Editing a minibinder against a DUF5018 domain-containing protein

The target is a DUF5018 domain-containing protein from Chitinophagaceae.

Target sequence: MKKYFALGCLLMIAVFSQSCLKRGLKDLPVFTDAKIDRFDFEYRWNDNGTFRVIRLTTSTPVVNGNSMTVTTTVPAASGTFTTAVRDQVTASNITGMCNISTAATIQPANGSPMLGLPGNYAKPVAYQVTAADGKTTITWQVQVNFVK

Starting binder sequence: YDRRQYLQYVRQRQREILRRFRRMQRQARRQLEREFRASGGSASAWRWFQQQLYLLQQYFYRQLRQTLRW

Predicted complex (target, then binder):
């Protein structure tokens, strides 16, 4: 019967060791921020076989709850961005890009444009941001005010 | 907090972020391919498609670096 007593003591030691190891993981700092800090917009066109880009001037987002408004302004015609080219720019054919919270991820929601590709911002768009914890999620409703 | 556990967490998040970006790259490429076919598939449309794909890859790499900057 002495071997059963020693086995019981060993099992109690293993249980305590397992509990100590798990406690350390709960104390890690985990970011819960799921913000969109900035939108950038650009217009892309083919100028007789030459790919060209011009940046729009975009305001800092105005946030209200899970909604935001950005204003993006088409620059004046200049150089290869001629009046004729500028006339082709619409809210439906600009490329949006975002800066988001550290270690967060972003994806389009509700059929919204793929970030980094030309897309339609003439109607409200939505983007789901997931924080660094992998579970805190905000779906941002974004109104783009397009100014020419 | 334990620095080694923090680095393990960061590594796990980086792998999850990279997997998500690869998925988004595939989705965006499929969208560009559909647009290329819809345009009639000209040499000009092909060059446009290749430029969009290149800029998309640059945007995703920039976003990844900014997201993981600590």
């Amino acid at each position: 019967m002495k071997k059963y007593f020693a086995l019981g003591c060993l099992l109690m030691i293993a249980v305590f060791s397992q509990s100590c190891l798990k406690r350390g993981l709960k104390d890690l700092p985990v970011f819960t921020d799921a913000k969109i800090d900035r939108f950038d917009f650009e217009y892309r066109w083919n100028d007789n076989g030459t790919f060209r880009v011009i940046r729009l001037t975009t305001s800092t987002p105005v946030v209200n709850g899970n909604s935001m408004t950005v204003t993006t302004t088409v620059p004046a015609a200049s150089g290869t961005f001629t009046t004729a080219v500028r006339d082709q720019v619409t809210a439906s054919n600009i490329t949006g890009m975002c800066n988001i919270s550290t270690a967060a991820t972003i994806q389009p929601a509700n059929g919204s444009p793929m970030l980094g590709l030309p897309g339609n911002y003439a109607k409200p768009v939505a983007y789901q941001v997931t924080a660094a914890d992998g579970k805190t999620t905000i779906t941002w409703q974004v109104q783009v005010n397009f100014v020419k | 907090y334990d620095r080694r556990q923090y680095l393990q967490y960061v590594r796990q998040r980086q792998r999850e972020i990279l997997r998500r970006f690869r998925r988004m790259q595939r989705q965006a490429r499929r969208q560009l391919e559909r647009e290329f076919r819809a345009s009639g598939g000209s040499a000009s449309a092909w060059r446009w498609f290749q430029q969009q794909l290149y800029l998309l890859q640059q945007y995703f790499y920039r976003q990844l670096r900014q997201t993981l900057r600590w």

All structures and effects described here come from computation, and none from experiment.

The first mutant of the binder carries p.Arg13Leu and p.Phe60Tyr. Arg13, in the first helix, rests on the target's Ala132 and hydrogen-bonds to the backbones of Ala103 and Ala132, while Phe60, in the second helix, has no lasting contact. The pair is predicted to be helpful, and this mutant becomes the parent, the design on which further edits are made. The pose shifts, Leu13 nestles against the target's Phe31 and Ala132, and Tyr60 hydrogen-bonds to the backbone of the target's Leu115. A nonpolar side chain plausibly suits the first patch and an added hydroxyl the second, though their shares cannot be separated.

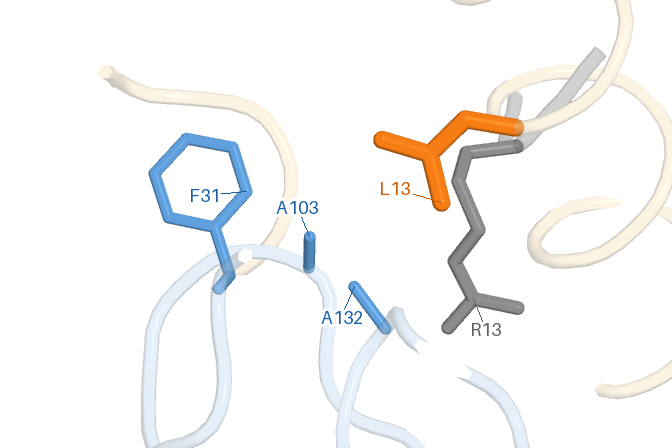
The edit p.Arg13Leu near the target's Phe31, Ala103 and Ala132, with the old side chain gray, the new one orange and target residues blue. The close-ups each come from a single predicted structure, whose polar contacts are dashed; the description keeps to bonds found in a majority of the models.

Next come p.Leu55Val and p.Leu68Val, both in the second helix. Leu55 lies against the target's Arg44 and Phe51, and Leu68 only grazes its Phe16. The change is predicted to be harmful, so the parent stays. Val55 keeps the same partners, Val68 has none, and the binder's Gln52 loses touch with the target's Phe51. Valine is shorter and less comfortable in a helix than leucine, which may loosen this stretch.

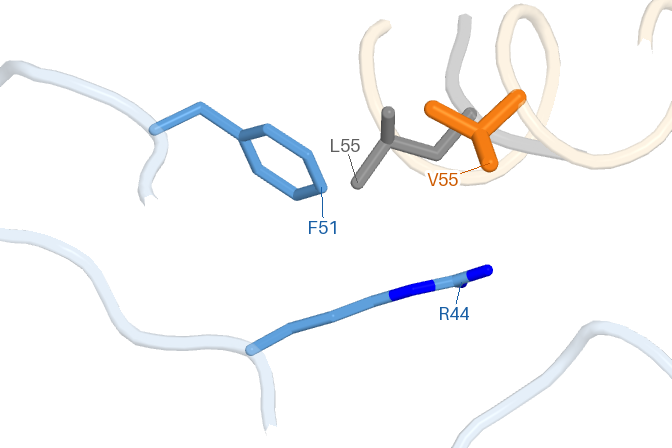
The edit p.Leu55Val beside the target's Arg44 and Phe51.

The edits p.Tyr6Thr and p.Trp48Leu replace two aromatic residues. Tyr6 touches the target's Cys20, Leu21 and Leu28, and Trp48 spreads across its Arg44, Trp45, Asn46 and Phe51. Together they are predicted to be very harmful and are dropped. In a shifted pose, Thr6 reaches only the target's Leu28 and Leu48 only its Phe51. The smaller side chains probably cannot cover the surface that the rings did.

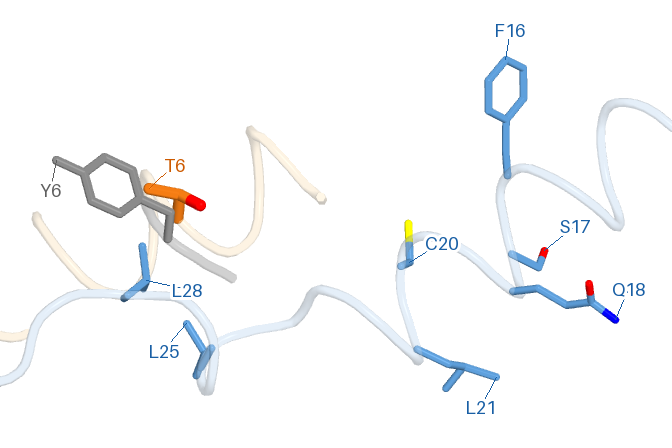
The edit p.Tyr6Thr among target residues including Cys20, Leu21 and Leu28.

Another mutant combines p.Gln31Leu with p.Tyr59Ala. Gln31 leans on the target's Leu117, while Tyr59 sits against its Met97, Leu115 and Gly116 and hydrogen-bonds to the Cys98 backbone. The result is predicted to be severely harmful, and the parent is kept. The binder can no longer be placed reliably, so there are no new contacts to read. Losing both the ring and the hydroxyl of Tyr59 is the likelier cause.

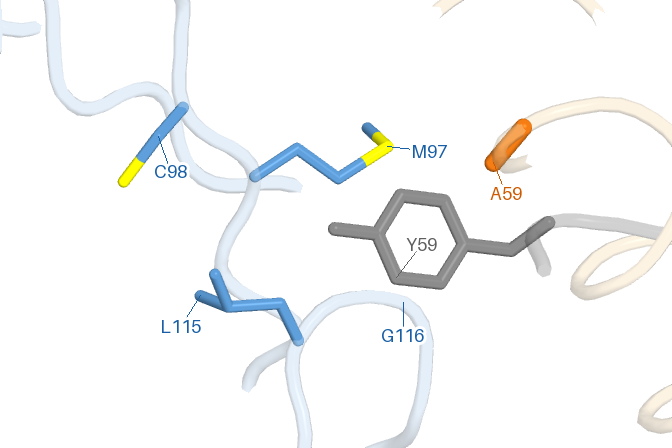
The edit p.Tyr59Ala with the target's Met97, Cys98, Leu115 and Gly116.

With p.Ser44Glu and p.Thr67Gln, both ends of the second helix change. Ser44 hydrogen-bonds to the target's Asn46, and Thr67 touches its Ala103, with a hydrogen bond between their backbones. This combination is predicted to be helpful and becomes the parent. Glu44 keeps the bond to Asn46, while Gln67 lies against the target's Ile100 and hydrogen-bonds to the backbones of Ser101 and Ala104. The binder's Gln63 also gains a bond to the target's Cys98 backbone. Glutamine's reach and amide tip seem well matched to the exposed backbone of this loop.

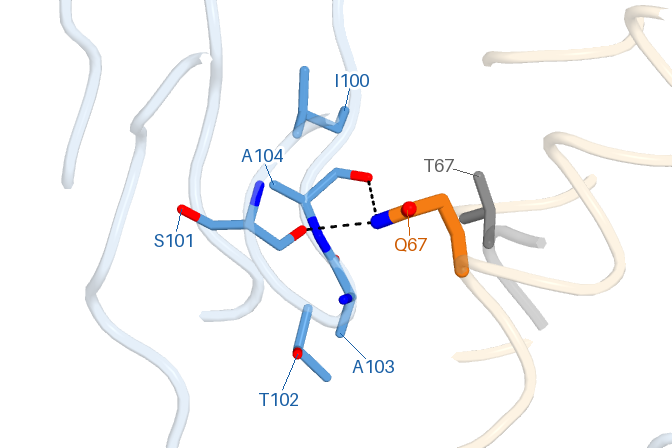
The edit p.Thr67Gln beside the target loop from Ile100 to Ala104.

The next pair is p.Gln51Phe and p.Gln67Trp. Gln51 touches the target's Phe51, and Gln67 holds the loop contacts just described. These edits are predicted to be strongly harmful and are discarded. Phe51 of the binder adds the target's Val53, and Trp67 covers its Ile100, Thr102, Ala103 and Ala104, but the hydrogen bonds from position 67 vanish. The pose shifts, and the binder's Ile17, Arg20 and Phe21 all leave the target's Thr105. Extra bulk apparently fails to repay the lost bonds and displaced helix.

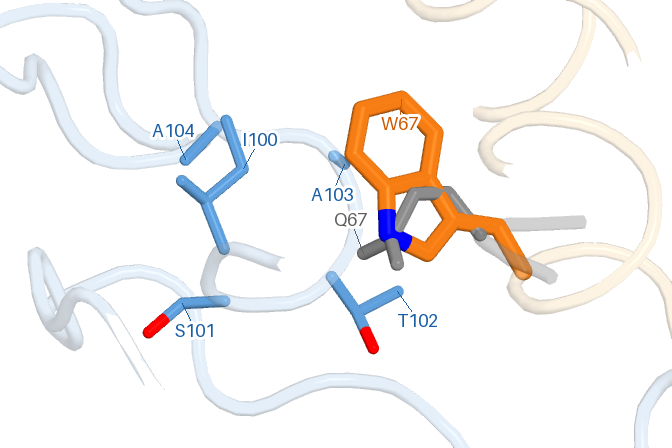
The edit p.Gln67Trp with the target's Ile100, Ser101, Thr102, Ala103 and Ala104.

One mutant groups p.Tyr1Ile, p.Tyr6Trp, p.Glu44Asp and p.Leu68Ile. On the target, Tyr1 touches Asp27 and Leu28, Tyr6 touches Leu28, Glu44 bonds to Asn46, and Leu68 brushes Phe16. The set is predicted to be harmless but brings no gain, so the parent stands. Trp6 keeps the target's Leu28, Ile1 and Asp44 make only faint contacts, and Ile68 has no steady partner. This suggests that position 6 accepts another large ring and that the other contacts contribute little.

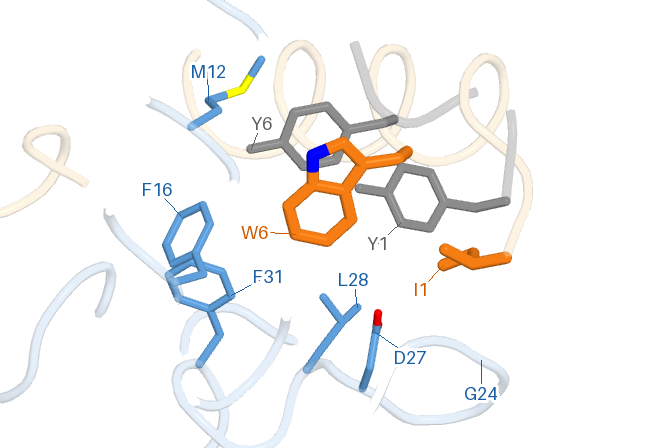
The edits p.Tyr1Ile and p.Tyr6Trp near target residues including Asp27, Leu28 and Phe31.

Now p.Gln14Ser, p.Ile17Val, p.Ala28Leu and p.Tyr60Leu arrive together. Gln14 skims the target's Phe16, Ile17 meets its Ala103 and Thr105, Ala28 fits against its Met114 and Leu117, and Tyr60 bonds to its Leu115 backbone. The mutant is predicted to be very harmful and is set aside. Val17 loses Thr105, Leu28 of the binder loses Leu117, and Ser14 and Leu60 have no stable contacts. As the pose moves, the binder's Arg20 and Phe21 also lose Thr105. A leucine may crowd the space that Ala28 filled, although the missing Tyr60 bond could matter as much.

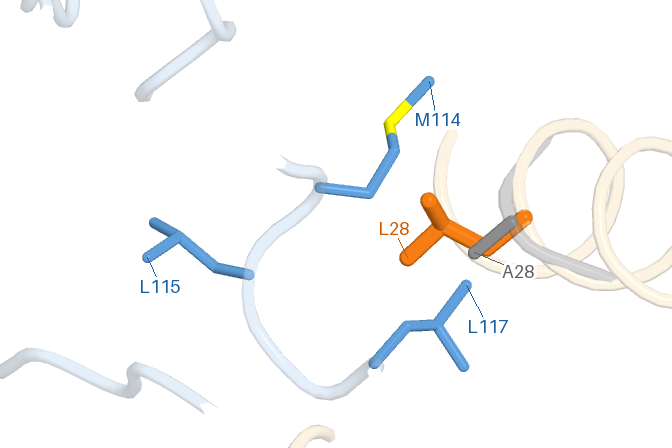
The edit p.Ala28Leu facing the target's Met114, Leu115 and Leu117.

The following mutant has p.Met24Arg, p.Leu55Phe, p.Tyr59Phe and p.Gln66Ser. Met24 rests on the target's Ile106 and Gln107, Leu55 on its Arg44 and Phe51, and Tyr59 on its Met97, Leu115 and Gly116, with a bond to Cys98; Gln66 grazes the target's Asn99. A large harmful effect is predicted, leaving the parent in place. The pose shifts, Arg24 keeps only Gln107, Phe55 adds the target's Val53, and Ser66 makes no contact. Phe59 retains the ring contacts but cannot bond to the Cys98 backbone. That points to a role for the hydroxyl, without isolating it.

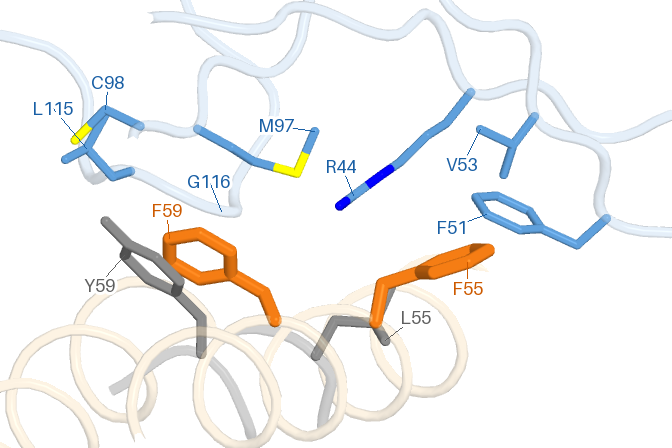
The edits p.Tyr59Phe and p.Leu55Phe with target residues including Arg44, Phe51, Met97 and Cys98.

Consider next p.Phe21Met, p.Gln27Met, p.Leu32Met and p.Tyr61Trp. Phe21, Gln27 and Leu32 touch the target's Thr105, Met114 and Leu117 respectively, and Tyr61 has no regular partner. The prediction is that the group is harmful, and it is not kept. Met32 still meets Leu117 and Trp61 finds the target's Gly8, but Met27 hardly reaches Met114, and both Met21 and the binder's Ile17 lose Thr105. Flexible methionines may support the first helix less firmly than the residues they replace.

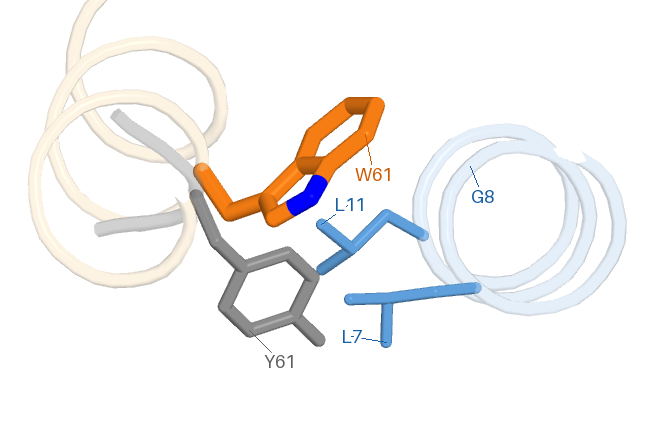
The edit p.Tyr61Trp near the target's Leu7, Gly8 and Leu11.

The edits p.Leu13Phe and p.Ala28Ser both fall in the first helix, where Leu13 touches the target's Ala132 and Ala28 its Met114 and Leu117. They are predicted to be highly harmful, and the parent remains. Phe13 reaches the target's Phe31, Ala103 and Ala132, but Ser28 only brushes its partners, and the binder's Tyr60 loses its bond to the target's Leu115. The ring may wedge the helix outward, or a polar serine may suit the greasy patch poorly.

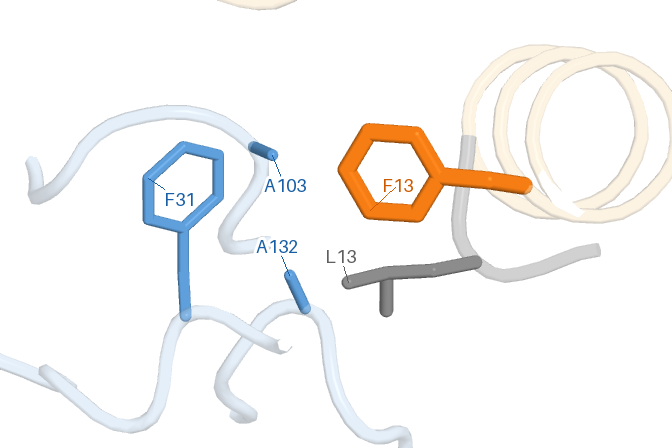
The edit p.Leu13Phe beside the target's Phe31, Ala103 and Ala132.

A further mutant brings p.Gln14His, p.Gln31Asn, p.Arg62Pro and p.Gln66Thr. Gln31 leans on the target's Leu117, while Gln14, Arg62 and Gln66 lightly touch its Phe16, Met97 and Asn99. This too is predicted to be very harmful, so it is dropped. Asn31 merely grazes the target's Met114, the other new residues lack steady contacts, and the binder's Gln67 loses its bond to the target's Ser101. Proline has no backbone hydrogen to donate and probably disturbs the second helix near Tyr59.

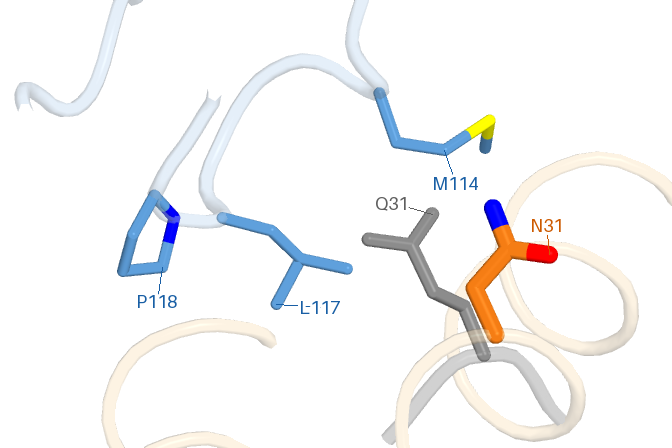
The edit p.Gln31Asn with the target's Met114, Leu117 and Pro118.

Charges enter with p.Tyr1Asp and p.Leu55Lys. Tyr1 touches the target's Asp27 and Leu28, and Leu55 its Arg44 and Phe51. The pair is predicted to be harmless, about level with the parent, which is retained. Asp1 leaves the target, while Lys55 keeps both of leucine's partners. Lysine's long hydrocarbon stem can probably stand in for leucine in a way that the short, branched valine could not.

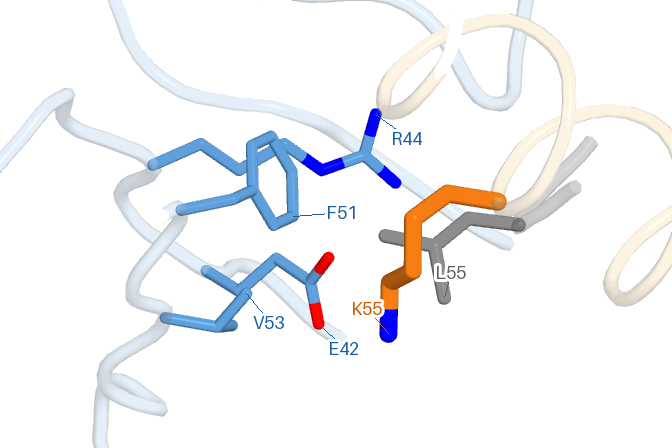
The edit p.Leu55Lys among the target's Glu42, Arg44, Phe51 and Val53.

Then p.Met24Phe is paired with p.Gln67Thr, which restores the starting residue. Met24 touches the target's Ile106 and Gln107, and Gln67 touches its Ile100 and bonds to Ser101 and Ala104. The outcome is predicted to be harmful, and the parent is unchanged. Phe24 moves to the target's Met114, Thr67 returns to its Ala103, and the binder's Gln63 loses its bond to the target's Cys98. This reversal supports the value of glutamine at 67, though Phe24 may share the blame.

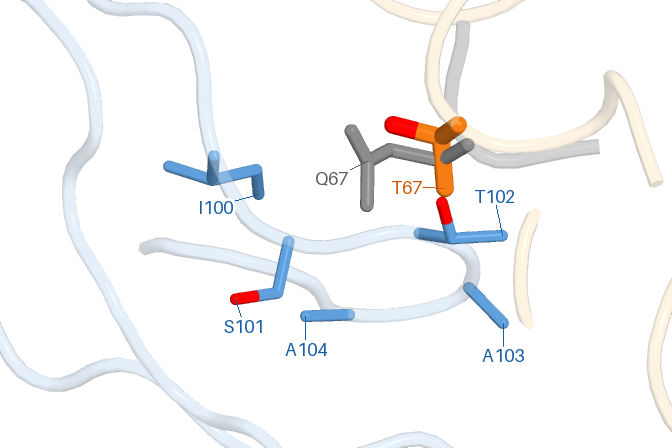
The edit p.Gln67Thr beside the target's Ile100, Ser101, Ala103 and Ala104.

Another set comprises p.Leu18Phe, p.Ala28Glu, p.Gln66Asn and p.Gln67Met. Leu18 has no lasting contact, Ala28 sits against the target's Met114 and Leu117, Gln66 skims its Asn99, and Gln67 bonds to its Ser101 and Ala104. These edits are predicted to be severely harmful and go no further. No dependable binding arrangement emerges. Plausibly, Glu28 forces a charge against nonpolar residues, while Met67 cannot replace the amide's hydrogen bonds.

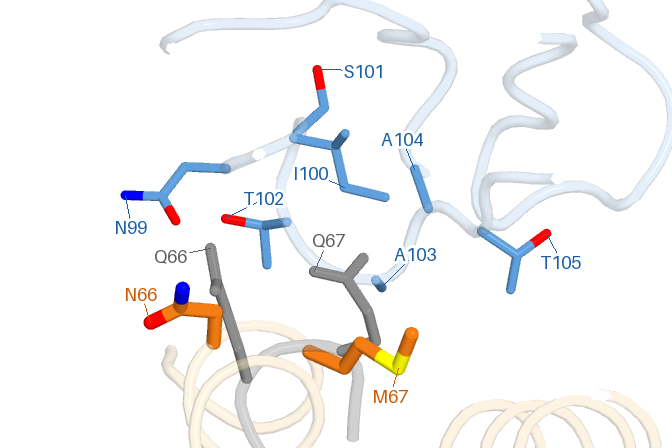
The edits p.Gln67Met and p.Gln66Asn along the target's Asn99 to Thr105.

The next mutant contains p.Met24Leu, p.Tyr59Arg, p.Tyr60Gln and p.Arg69Ala. Met24 meets the target's Ile106 and Gln107, Tyr59 and Tyr60 bond to the backbones of its Cys98 and Leu115, and Arg69 has no steady partner. The combination is predicted to be strongly harmful and is rejected. In a shifted pose, Leu24 keeps Gln107, Ala69 stays free, and Gln60 scarcely reaches Leu115. Arg59 touches the target's Met97 and forms a salt bridge with its Glu42, but also approaches its positively charged Arg44. The salt bridge seems a poor exchange for both tyrosines' backbone bonds.

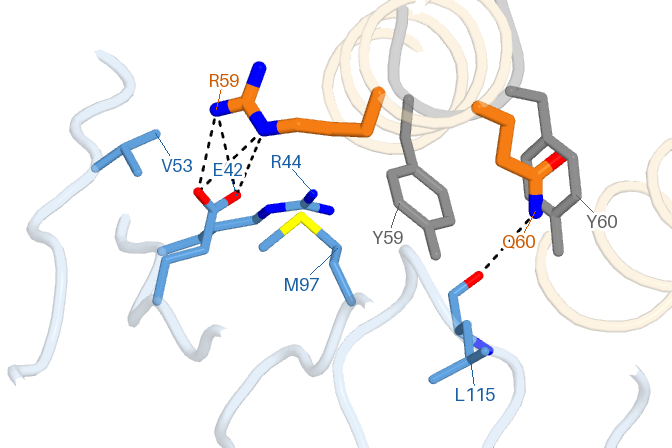
The edits p.Tyr59Arg and p.Tyr60Gln with target residues including Glu42, Arg44, Met97 and Leu115.

The edits p.Tyr1Pro, p.Met24Val, p.Gln66Lys and p.Trp70Phe span the binder. On the target, Tyr1 touches Asp27 and Leu28, Met24 touches Ile106 and Gln107, Gln66 grazes Asn99, and Trp70 covers Pro29, Phe31, Thr102 and Ala103. The mutant is predicted to be helpful and takes over as the parent. Pro1 keeps Leu28, Val24 keeps Gln107, Lys66 brushes Asn99 and Ile100, and Phe70 keeps Phe31 and Ala103. The binder's Arg3 gains the target's Leu25, while its Arg20 loses a hydrogen bond to the target's Thr105. These contacts do not explain the gain, and no single edit can be credited.

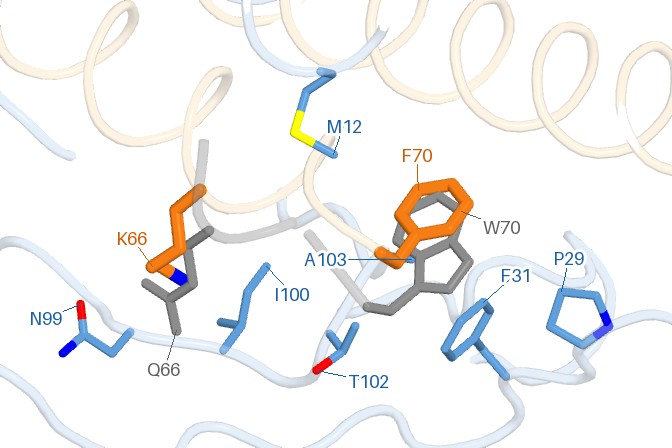
The edits p.Trp70Phe and p.Gln66Lys near target residues including Pro29, Phe31, Asn99 and Ala103.

Adjacent residues change in p.Arg65Pro and p.Lys66Arg. Arg65 has no stable contact, and Lys66 lightly touches the target's Asn99 and Ile100. The pair is predicted to be very harmful, and the parent holds. Neither new residue engages the target, the pose shifts, and the binder's Pro1, Arg3 and Tyr9 lose contacts with the target's Leu28, Leu25 and Pro29. A proline inside the helix probably distorts the binder, even from a position away from the interface.

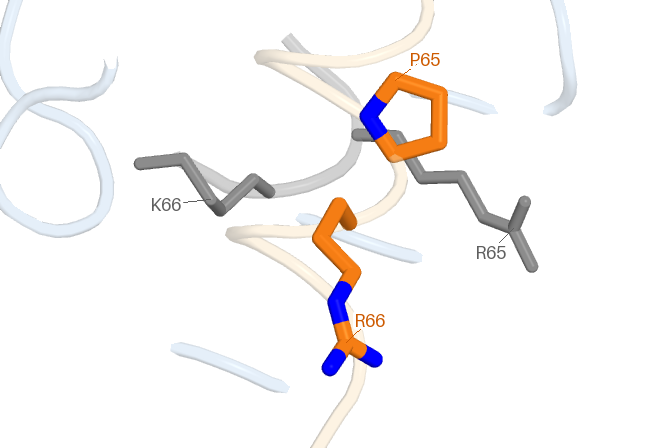
The edits p.Lys66Arg and p.Arg65Pro, with no target residue near enough to be drawn.

In the mutant with p.Trp46Leu and p.Gln52Glu, the second helix changes again. Trp46 has no steady target contact, whereas Gln52 hydrogen-bonds to the target's Arg44 and lies against its Phe51 and Pro118. The edits are predicted to be severely harmful and are not adopted. The complex cannot be modelled with confidence. Although glutamate might be expected to attract Arg44, burying its charge beside Phe51 and Pro118 could be costly, and Trp46 may support the binder's own fold.

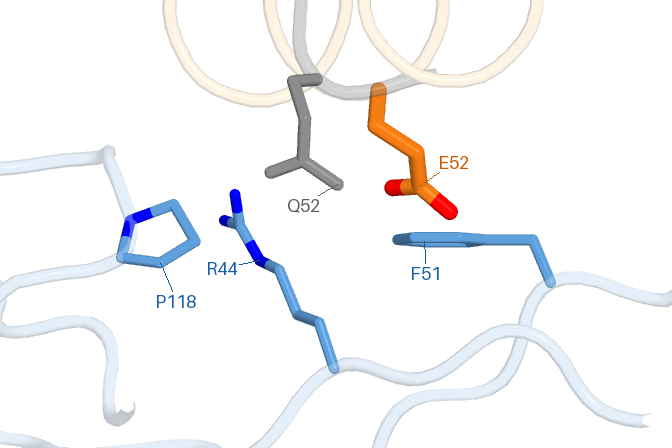
The edit p.Gln52Glu, laid onto the parent's pose, with the target's Arg44, Phe51 and Pro118.

The best design overall carries p.Tyr1Pro, p.Arg13Leu, p.Met24Val, p.Ser44Glu, p.Phe60Tyr, p.Gln66Lys, p.Thr67Gln and p.Trp70Phe. Its interface is confidently modelled, and its edits together are predicted to be very helpful relative to the start.

Final binder sequence: PDRRQYLQYVRQLQREILRRFRRVQRQARRQLEREFRASGGSAEAWRWFQQQLYLLQQYYYRQLRKQLRF

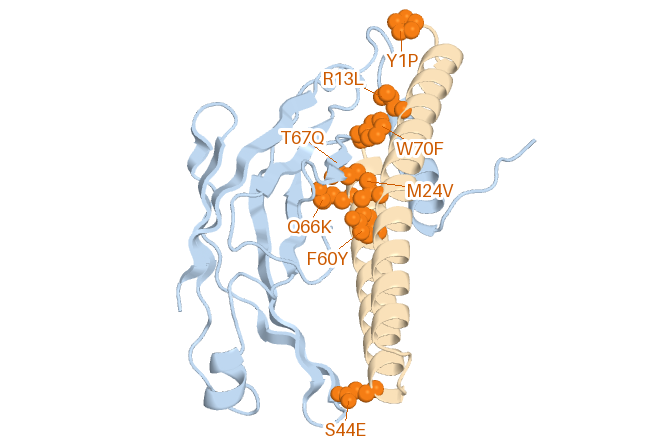
The final complex, with the target pale blue, the binder pale orange and side chains that differ from the start as orange spheres.

The predictions favor a binder that combines snug nonpolar contacts with hydrogen bonds to the target's exposed backbone, though edits came in groups and each position's role is inferred. In the second helix, they favor Tyr59 and Tyr60 for the backbones of the target's Cys98 and Leu115, and Gln67 for those of its Ser101 and Ala104. Around the target's Arg44 and Phe51, they favor a broad ring at binder position 48, neutral glutamine at 52, and leucine or lysine at 55. In the first helix, they favor a large aromatic at 6 near the target's Leu28, leucine at 13 against its Ala132, Ile17 and Phe21 against its Thr105, and a small nonpolar Ala28 against its Met114 and Leu117. Binder position 1 appears tolerant. The predictions argue against proline within the second helix, bulk or polarity at 28, replacing either backbone-bonding tyrosine, and larger side chains that add contacts while pulling the first helix off the target's Thr105.